# Fitting a nanobody to a DUF1566 domain-containing protein

The site on this DUF1566 domain-containing protein posed a mixed chemical problem. Its strands and loops presented aromatic rings alongside acidic and basic side chains, so a binder had to cover nonpolar surface while leaving charged groups with either a partner or access to water.

Target sequence: MHYSALPALGQPLEGGIFCGLTTLPDGTHHAVVLLPDKPDKVLTWKQAMAWAKKLKASLPSRAVSALLFATRKADFEPAWHWTCEEFDGSYAWNQDFDNGYQDDYRKSFAGRARAVRRLTV

Starting nanobody (VHH) sequence: EVQLVESGGGLVQPGGSLRLSCAASDYSISSFVMGWYRQAPGKGREFVAAIKVRGSTIYADSVKGRFTISRDNSKNTVYLQMNSLRAEDTAVYYCAADNEYKPSELYWGQGTQVTVSS

Computed backbone of the complex, before any changes:
């Protein structure tokens, strides 16, 4: 997608809302699209990963989660949300949408989830 | 190994309030994520609320806005304030402790009965 085709922040894009851009270490740029979908309950990390995959989407990365906390906090429950990033075999990273903190936490424990699409720009 | 004892359950009318306590012993809860779960007759144990070491909280959708989890590390105790109680809140309520940096099972209390009935 060309940069010039992006809408203003908060406007519809690809089944969600456009929330900004992120850049990967390899220099590629991505538009972040936050989907409106929410699980009907708190989920384990595996359940959250599978849930996002069913939507043909992903959980936010840590970087995308930080962007969403900074720009879209009001769209999130004020609680920790899973990211797509594993810490190790038993732990995964989460973003707390109340206080902005990121930490690793047990994959088997409860967390909130939201889904994003990242579109190469 | 942390030992957990719940108290404060009882019979209450719909719309009423109860405050559950969970006293911990043998280990300080200051390094644990503390939580409440409940089990109604004929149902599985379901998540109610949790509070992280730094104080972040999370609630099941069914109790959000009505229940408040809190902790007092100086008393080694976690609380569940339950307001606007409904019949569907009737259950045995269990306190749970999780050391978030160890790959371990949750530690459970024996439970306290909450009954919401006219």
């Amino acid at each position: 997608m060309h940069y010039s085709a992006l809408p203003a922040l908060g406007q519809p894009l690809e089944g969600g809302i456009f929330c900004g851009l992120t850049t990967l270490p390899d220099g590629t740029h991505h538009a972040v699209v936050l989907l409106p979908d929410k699980p009907d309950k708190v989920l384990t990390w595996k359940q959250a990963m599978a849930w996002a995959k069913k939507l043909k989407a992903s959980l936010p990365s840590r970087a995308v989660s930080a962007l969403l906390f900074a720009t879209r906090k009001a769209d999130f429950e004020p609680a920790w949300h899973w990211t797509c990033e594993e810490f190790d075999g038993s732990y995964a990273w989460n973003q707390d949408f109340d206080n902005g903190y990121q930490d690793d936490y047990r994959k088997s424990f409860a967390g909130r989830a939201r889904a994003v699409r990242r579109l190469t720009v | 190994e942390v030992q957990l004892v719940e108290s404060g359950g009882g019979l209450v009318q719909p719309g009423g309030s109860l405050r559950l306590s969970c006293a911990a012993s043998d280990y300080s809860i200051s390094s644990f994520v503390m939580g409440w779960y409940r089990q109604a007759p004929g149902k599985g144990r379901e998540f109610v609320a949790a509070i992280k070491v730094r104080g972040s909280t999370i609630y099941a959708d069914s109790v959000k806005g009505r229940f408040t989890i809190s902790r007092d590390n100086s008393k080694n105790t976690v609380y569940l304030q339950m307001n606007s109680l409904r019949a569907e809140d009737t259950a045995v309520y269990y306190c749970a402790a999780d050391n978030e940096y160890k790959p371990s099972e949750l530690y459970w209390g024996q439970g306290t009965q909450v009954t919401v009935s006219s």

All complexes were modelled and all binding outcomes predicted from them, with nothing measured. Residues were numbered sequentially along each chain, without an antibody numbering scheme. In each trial, a script made an edit to the best design so far.

## 1. D98E

With D98E, predicted binding to the target dropped. The binder's Asp98, in CDR3, had formed a hydrogen bond with target Tyr105 and rested against target Arg106 in a salt bridge. Glutamate kept the charge and added a methylene, yet the variant could not be placed reliably on the target. Charge alone was apparently insufficient here.

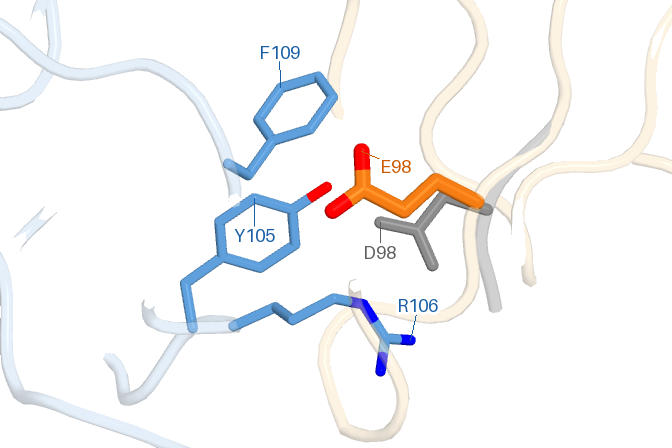
D98E near target Tyr105, Arg106 and Phe109, with the old side chain gray, the new one orange and target residues blue. These views use one predicted model apiece and draw its polar contacts as dashes; the discussion ignores those that don't recur across predictions.

## 2. V33E

V33E left the nanobody a weaker predicted binder. Its Val33, in CDR1, had lain against the rings of target Tyr105 and Phe109. No dependable complex emerged with glutamate. A carboxylate is costly to remove from water, and these aromatic neighbours probably offered little in return.

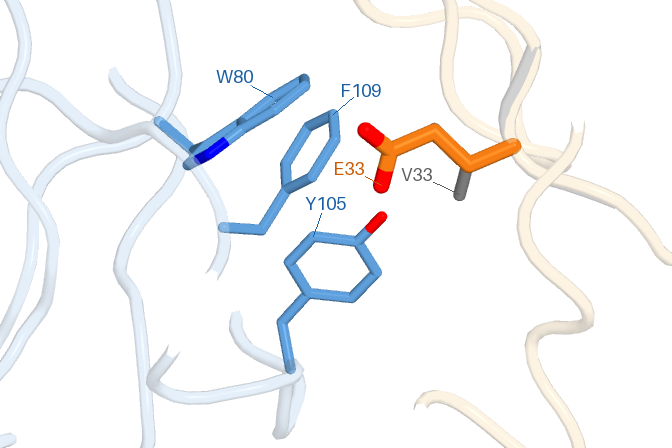
V33E beside target Trp80, Tyr105 and Phe109.

## 3. K102Y

Relative to the best design so far, K102Y was predicted to bind about the same. Lys102 in CDR3 had made a backbone hydrogen bond to target Arg106, which the tyrosine only grazed. Binder Pro103 picked up a backbone bond to that arginine and contact with target Ser90, and binder Ala50 met target Trp80, while binder Glu100 lost its backbone bond to target Tyr91. These shifts seemed to cancel, and the edit was not kept.

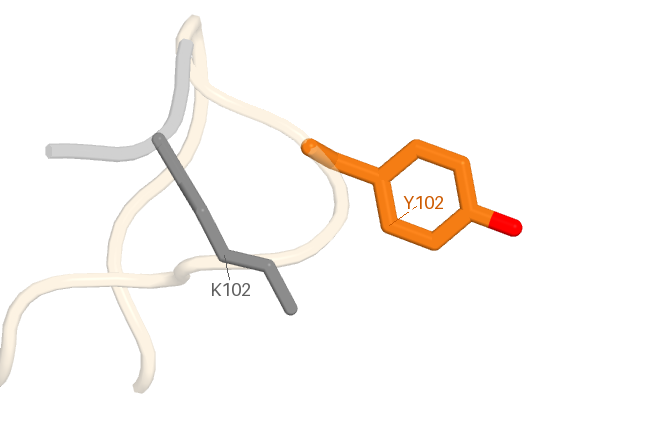
K102Y, with no target residue close enough to be drawn.

## 4. V33F

In terms of modelled binding, V33F was a step backward. Phenylalanine preserved the nonpolar character with which the binder's valine had met target Tyr105 and Phe109, but the variant's position on the target was uncertain. Aromatic rings can pack well together given room, and this spot may have had too little.

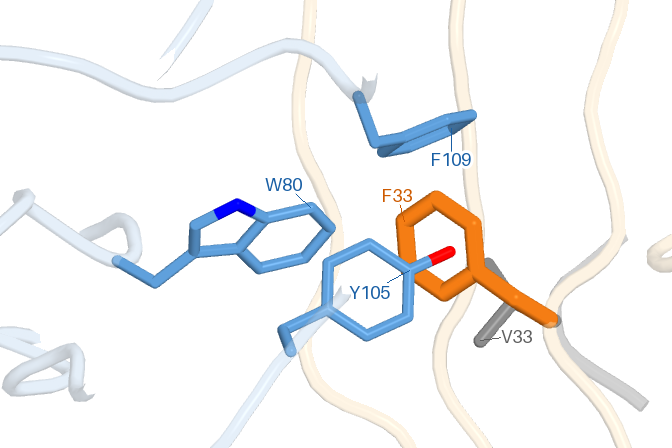
V33F with target Trp80, Tyr105 and Phe109.

## 5. S56D

After S56D, the binder was expected to hold the target more loosely. Ser56 in CDR2 had sat against target Trp80 and hydrogen-bonded to target Asp96 and Asn99. The variant gave no trustworthy arrangement. A likely cause was the exchange of a hydroxyl, which can donate a hydrogen bond, for a negative charge beside the target's own aspartate.

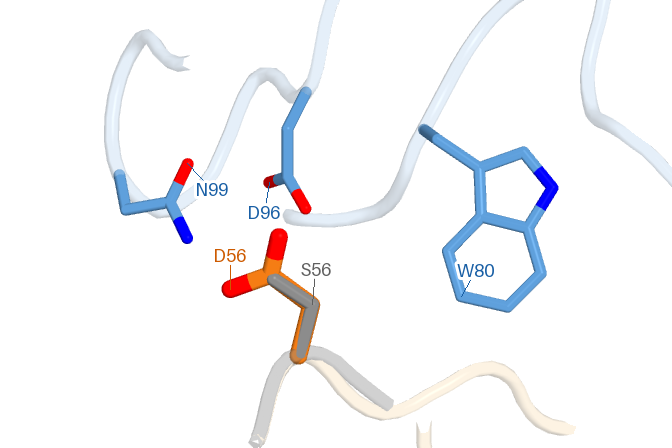
S56D near target Trp80, Asp96 and Asn99.

## 6. V33Y

V33Y brought a loss of predicted affinity. The packing of binder Val33 against target Tyr105 and Phe109 gave way to a poorly defined complex. Glutamate, phenylalanine and tyrosine had now all fared worse here, and since each is larger than valine, crowding was a plausible common cause.

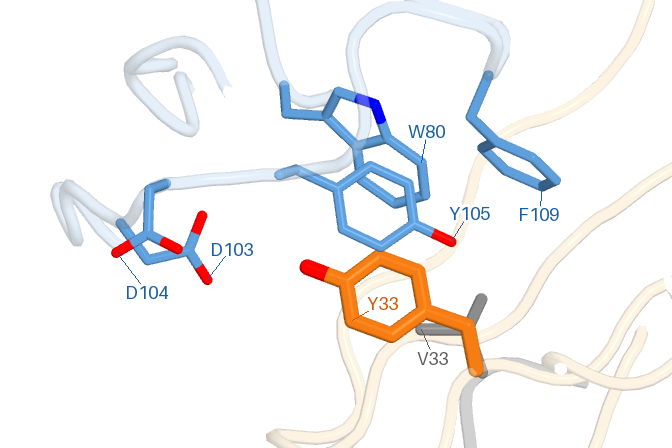
V33Y among target Trp80, Asp103, Asp104, Tyr105 and Phe109.

## 7. T57V

Given T57V, computed binding stayed about level. Thr57 in CDR2 had only brushed target Pro78, Ala79 and Trp80, and the similarly shaped valine did likewise. The hydroxyl appeared to matter little to the interface. The starting sequence remained the best design so far.

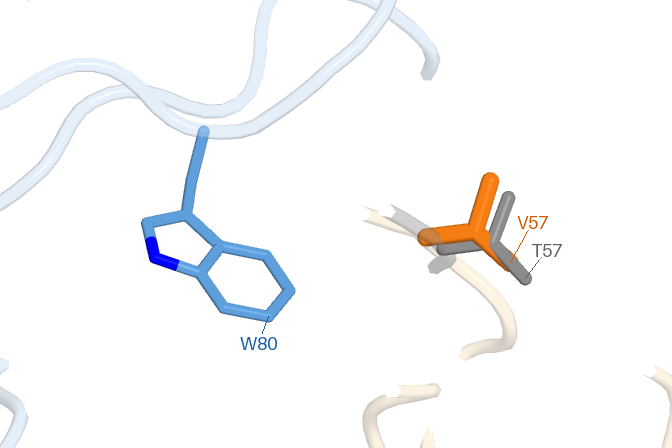
T57V next to target Trp80.

## 8. D98Y

D98Y made the nanobody a weaker binder in the prediction. Its Asp98 had bonded to target Tyr105 and Arg106, whereas the tyrosine variant found no convincing fit. A bulky neutral ring cannot form a salt bridge, which probably contributed to the decline.

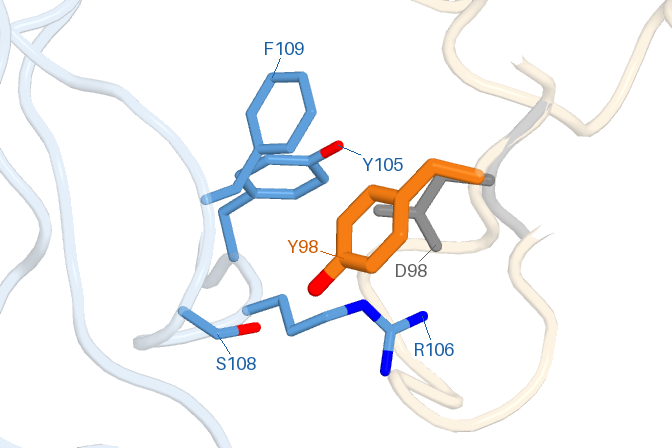
D98Y beside target Tyr105, Arg106, Ser108 and Phe109.

## 9. I58A

Compared with the best design so far, I58A was predicted to bind worse. Ile58 in CDR2 had nestled among target Val42, Ala79, Trp80 and Gly111. With alanine, the binding geometry was unresolved. A lone methyl group presumably covered too little of this nonpolar patch.

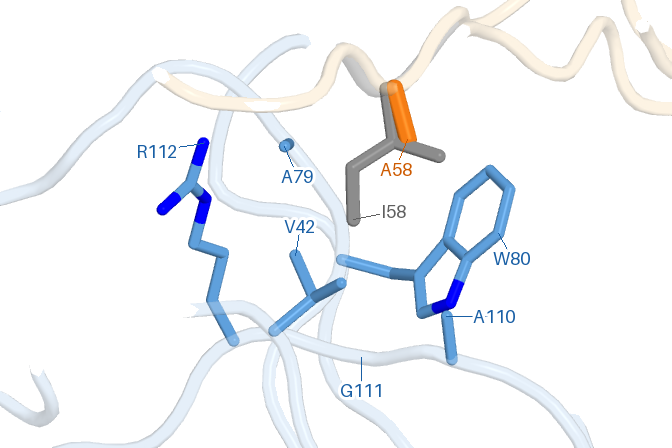
I58A with target Val42, Ala79, Trp80 and Gly111.

## 10. S104K

For predicted binding, S104K was a large improvement over the best design so far. Ser104 in CDR3 had scarcely reached target Arg106. The lysine lay against target Tyr91 and formed a salt bridge with the target's Asp104, suggesting that a long hydrocarbon chain with a positive tip suited this aromatic and acidic surface.

Other contacts shifted too. Binder Ala50 met target Trp80, binder Ser56 gained a hydrogen bond to the target's Asp98, and the binder's own Asp98 gained one to target Tyr91. Backbone bonds were lost from binder Asn99 and Lys102 to target Arg106, and from binder Glu100 to target Tyr91, so some of the benefit may have come from CDR3 settling differently. S104K was carried forward.

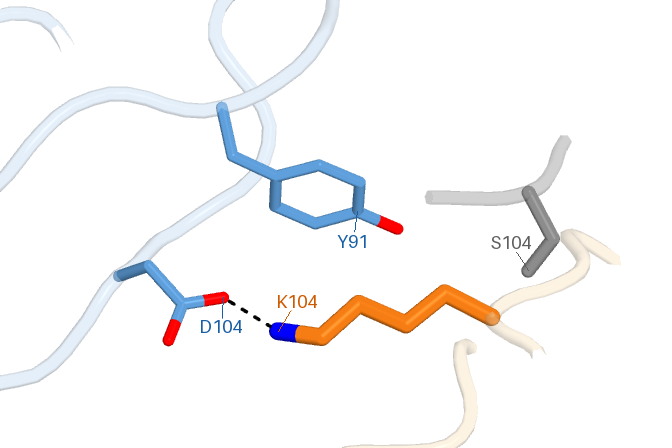
S104K near target Tyr91 and Asp104.

## 11. E100R

After E100R, the modelled binder held the target more tightly than with S104K alone. Glu100 in CDR3 had placed a negative charge near target Asp103. Arginine instead formed a salt bridge with target Asp104, plausibly turning repulsion into attraction.

Binder Lys104 gave up its own bridge to that aspartate and, in this design, paired with target Asp88. Binder Val33 gained packing against target Phe109, while binder Ser56 lost its bond to target Asp98. The design carrying S104K and E100R became the best design so far.

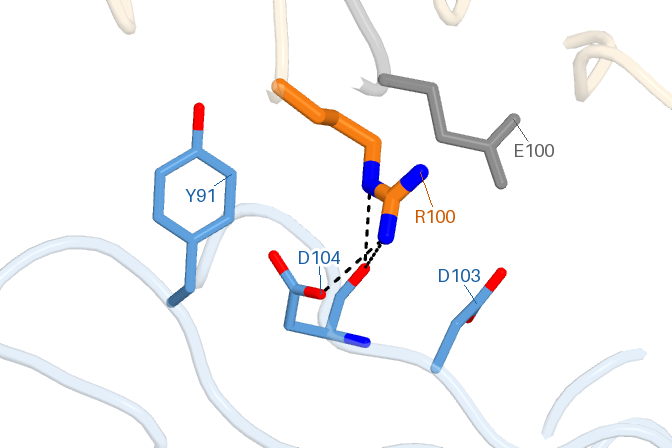
E100R beside target Tyr91, Asp103 and Asp104.

## 12. D98Q

D98Q produced a large loss of predicted affinity. By now, binder Asp98 hydrogen-bonded to target Tyr91, kept its salt bridge with target Arg106, and packed against both as well as target Phe109. The glutamine variant could not be positioned with confidence. Its amide can hydrogen-bond, but a longer, uncharged side chain seemed a poor substitute.

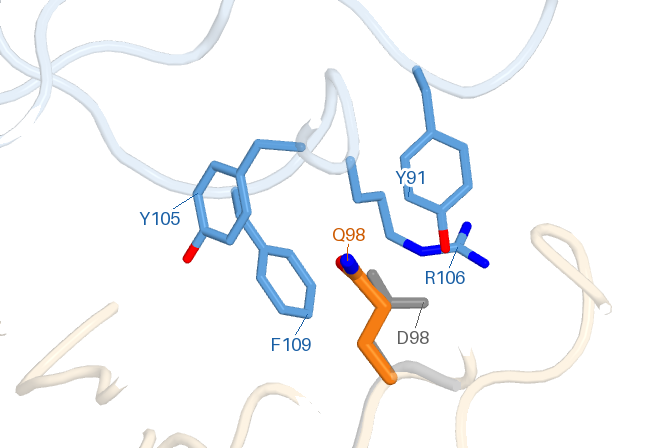
D98Q among target Tyr91, Tyr105, Arg106 and Phe109.

## 13. K104D

With K104D, computed binding fell sharply. Binder Lys104 had rested on target Tyr91 and paired with target Asp88, and no reliable complex was obtained after the swap. Aspartate shortened the side chain and reversed its charge in an acidic neighbourhood, probably sacrificing packing and adding repulsion.

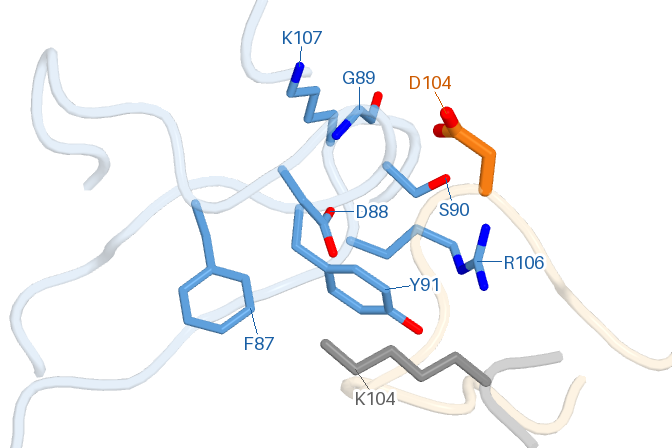
K104D near target Phe87, Asp88, Tyr91 and Arg106.

## 14. S56Q

S56Q left the design a weaker predicted binder. Glutamine kept the contact that binder Ser56 had made with target Trp80, but lost the hydrogen bonds to target Asp96 and Asn99. Binder Ala50 also parted from target Trp80, and binder Tyr59 lost its backbone bond to target Arg112. Together with S56D, this suggested that the spot suited a small hydroxyl better than a larger polar group.

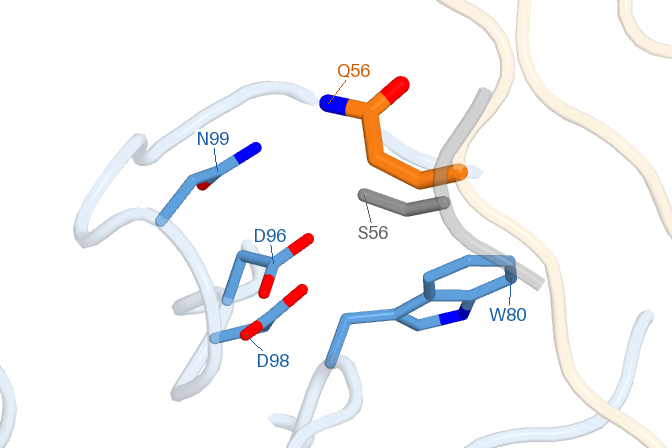
S56Q with target Trp80, Asp96, Asp98 and Asn99.

## 15. I58V

Relative to the best design so far, I58V was expected to bind far worse. Binder Ile58 had touched target Val42, Ala79, Trp80 and Gly111, while valine retained only the tryptophan. Though just one carbon smaller, it apparently lacked the reach to span the patch.

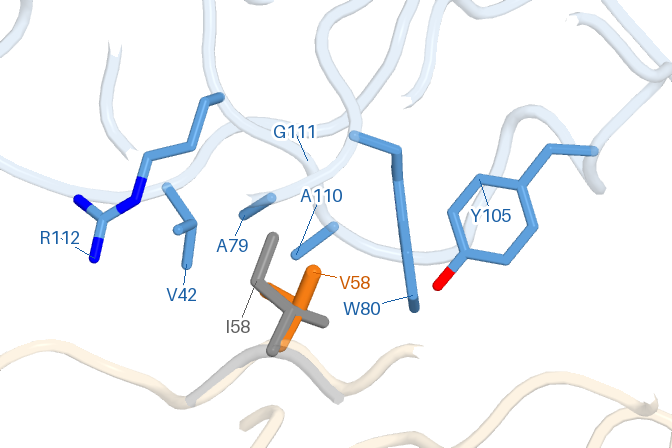
I58V beside target Val42, Ala79, Trp80 and Gly111.

## 16. D98W

In modelled binding, D98W was a long step backward. The binder's aspartate had fitted among target Tyr91, Arg106 and Phe109, and the tryptophan variant had no well-defined placement. Whatever the nearby rings offered an indole, it probably could not offset the added bulk and the missing charge.

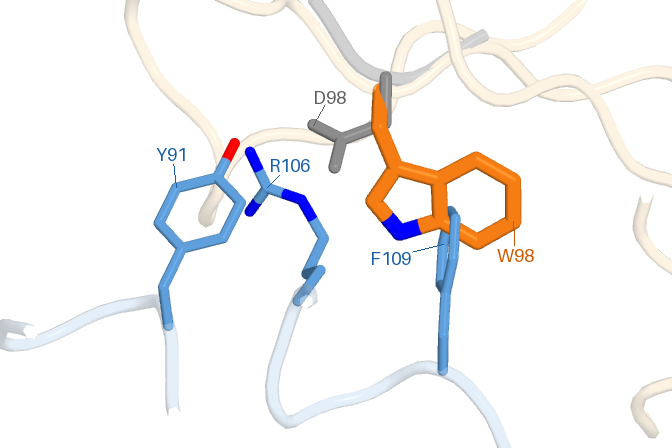
D98W near target Tyr91, Arg106 and Phe109.

## 17. I58W

After I58W, the binder's predicted hold on the target was much looser. Its isoleucine had fitted against target Val42, Ala79, Trp80 and Gly111, but tryptophan yielded no credible arrangement. With both smaller and larger nonpolar residues faring worse, this patch appeared to select for shape.

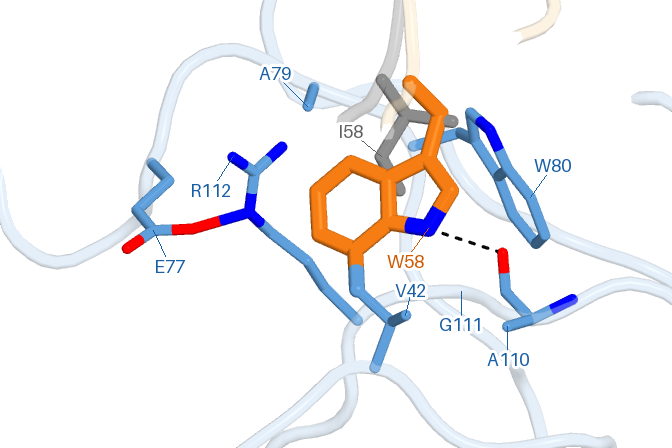
I58W among target Val42, Ala79, Trp80, Gly111 and Arg112.

## 18. D98E

D98E, now made alongside S104K and E100R, caused a large loss of predicted affinity. Binder Asp98 had engaged target Tyr91, Arg106 and Phe109, and glutamate again left the complex uncertain. The preference for aspartate had survived the changes in CDR3, suggesting that the carboxylate's distance from the backbone mattered.

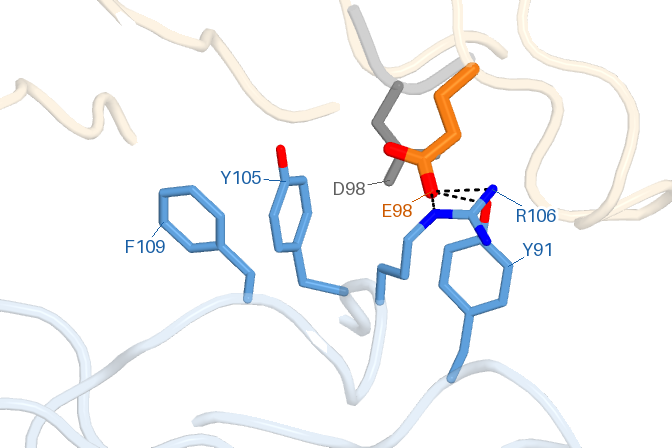
D98E with target Tyr91, Tyr105, Arg106 and Phe109.

## 19. A50M

Given A50M, predicted binding dropped steeply. Ala50 in CDR2 had touched target Trp80. Methionine kept that contact and also reached target Tyr105 and Phe109, while Tyr37 in the binder's framework lost its packing against that phenylalanine. Crowding was possible, but the contacts alone did not explain so large a decline.

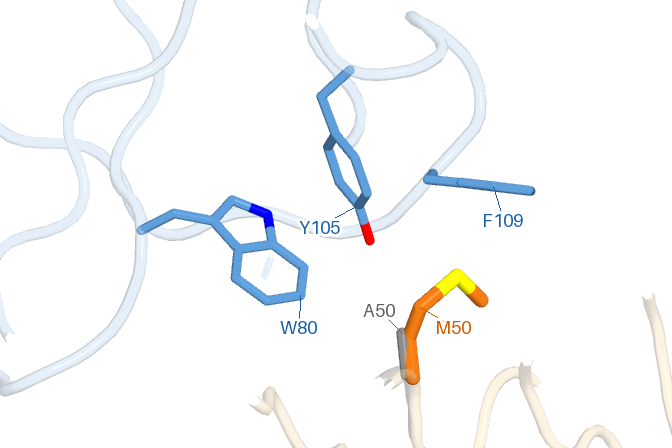
A50M beside target Trp80, Tyr105 and Phe109.

## The final design

The best design overall carried S104K and E100R. It was predicted to bind far better than the start, and its interface was modelled with moderate confidence.

Final sequence: EVQLVESGGGLVQPGGSLRLSCAASDYSISSFVMGWYRQAPGKGREFVAAIKVRGSTIYADSVKGRFTISRDNSKNTVYLQMNSLRAEDTAVYYCAADNRYKPKELYWGQGTQVTVSS

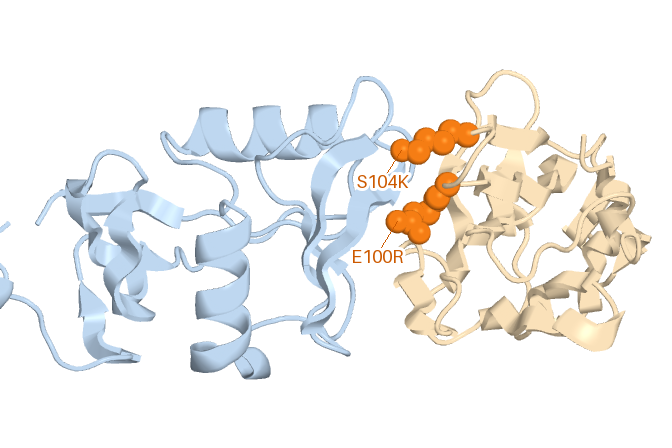
The whole final complex, with the target pale blue, the binder pale orange and the side chains changed by E100R and S104K as orange spheres.

## What this target wants from a binder

In CDR3, the predictions favored long, positive side chains facing the target's acidic residues: Arg100 paired with target Asp104, and Lys104 paired with target Asp88 while resting on target Tyr91. They also favored a short acid, binder Asp98, opposite target Arg106. Charge was best matched locally, even within a single loop.

Around target Trp80 and Phe109, the predictions favored a close fit. The binder's Ile58 spanned the nonpolar patch, its Ser56 supplied a small hydroxyl to target Asp96 and Asn99, and its Val33 and Ala50 provided compact packing. Binder positions 57 and 102 each tolerated the one substitution tried. The framework's salt bridges, from Asp61 to target Arg112 and from Lys64 to target Glu77, went untested.

The binder changes to avoid, by these predictions, were acids at positions 33, 56 and 104, added bulk at 33, 50 and 56, a smaller or larger residue at 58, and a longer or neutral replacement for Asp98.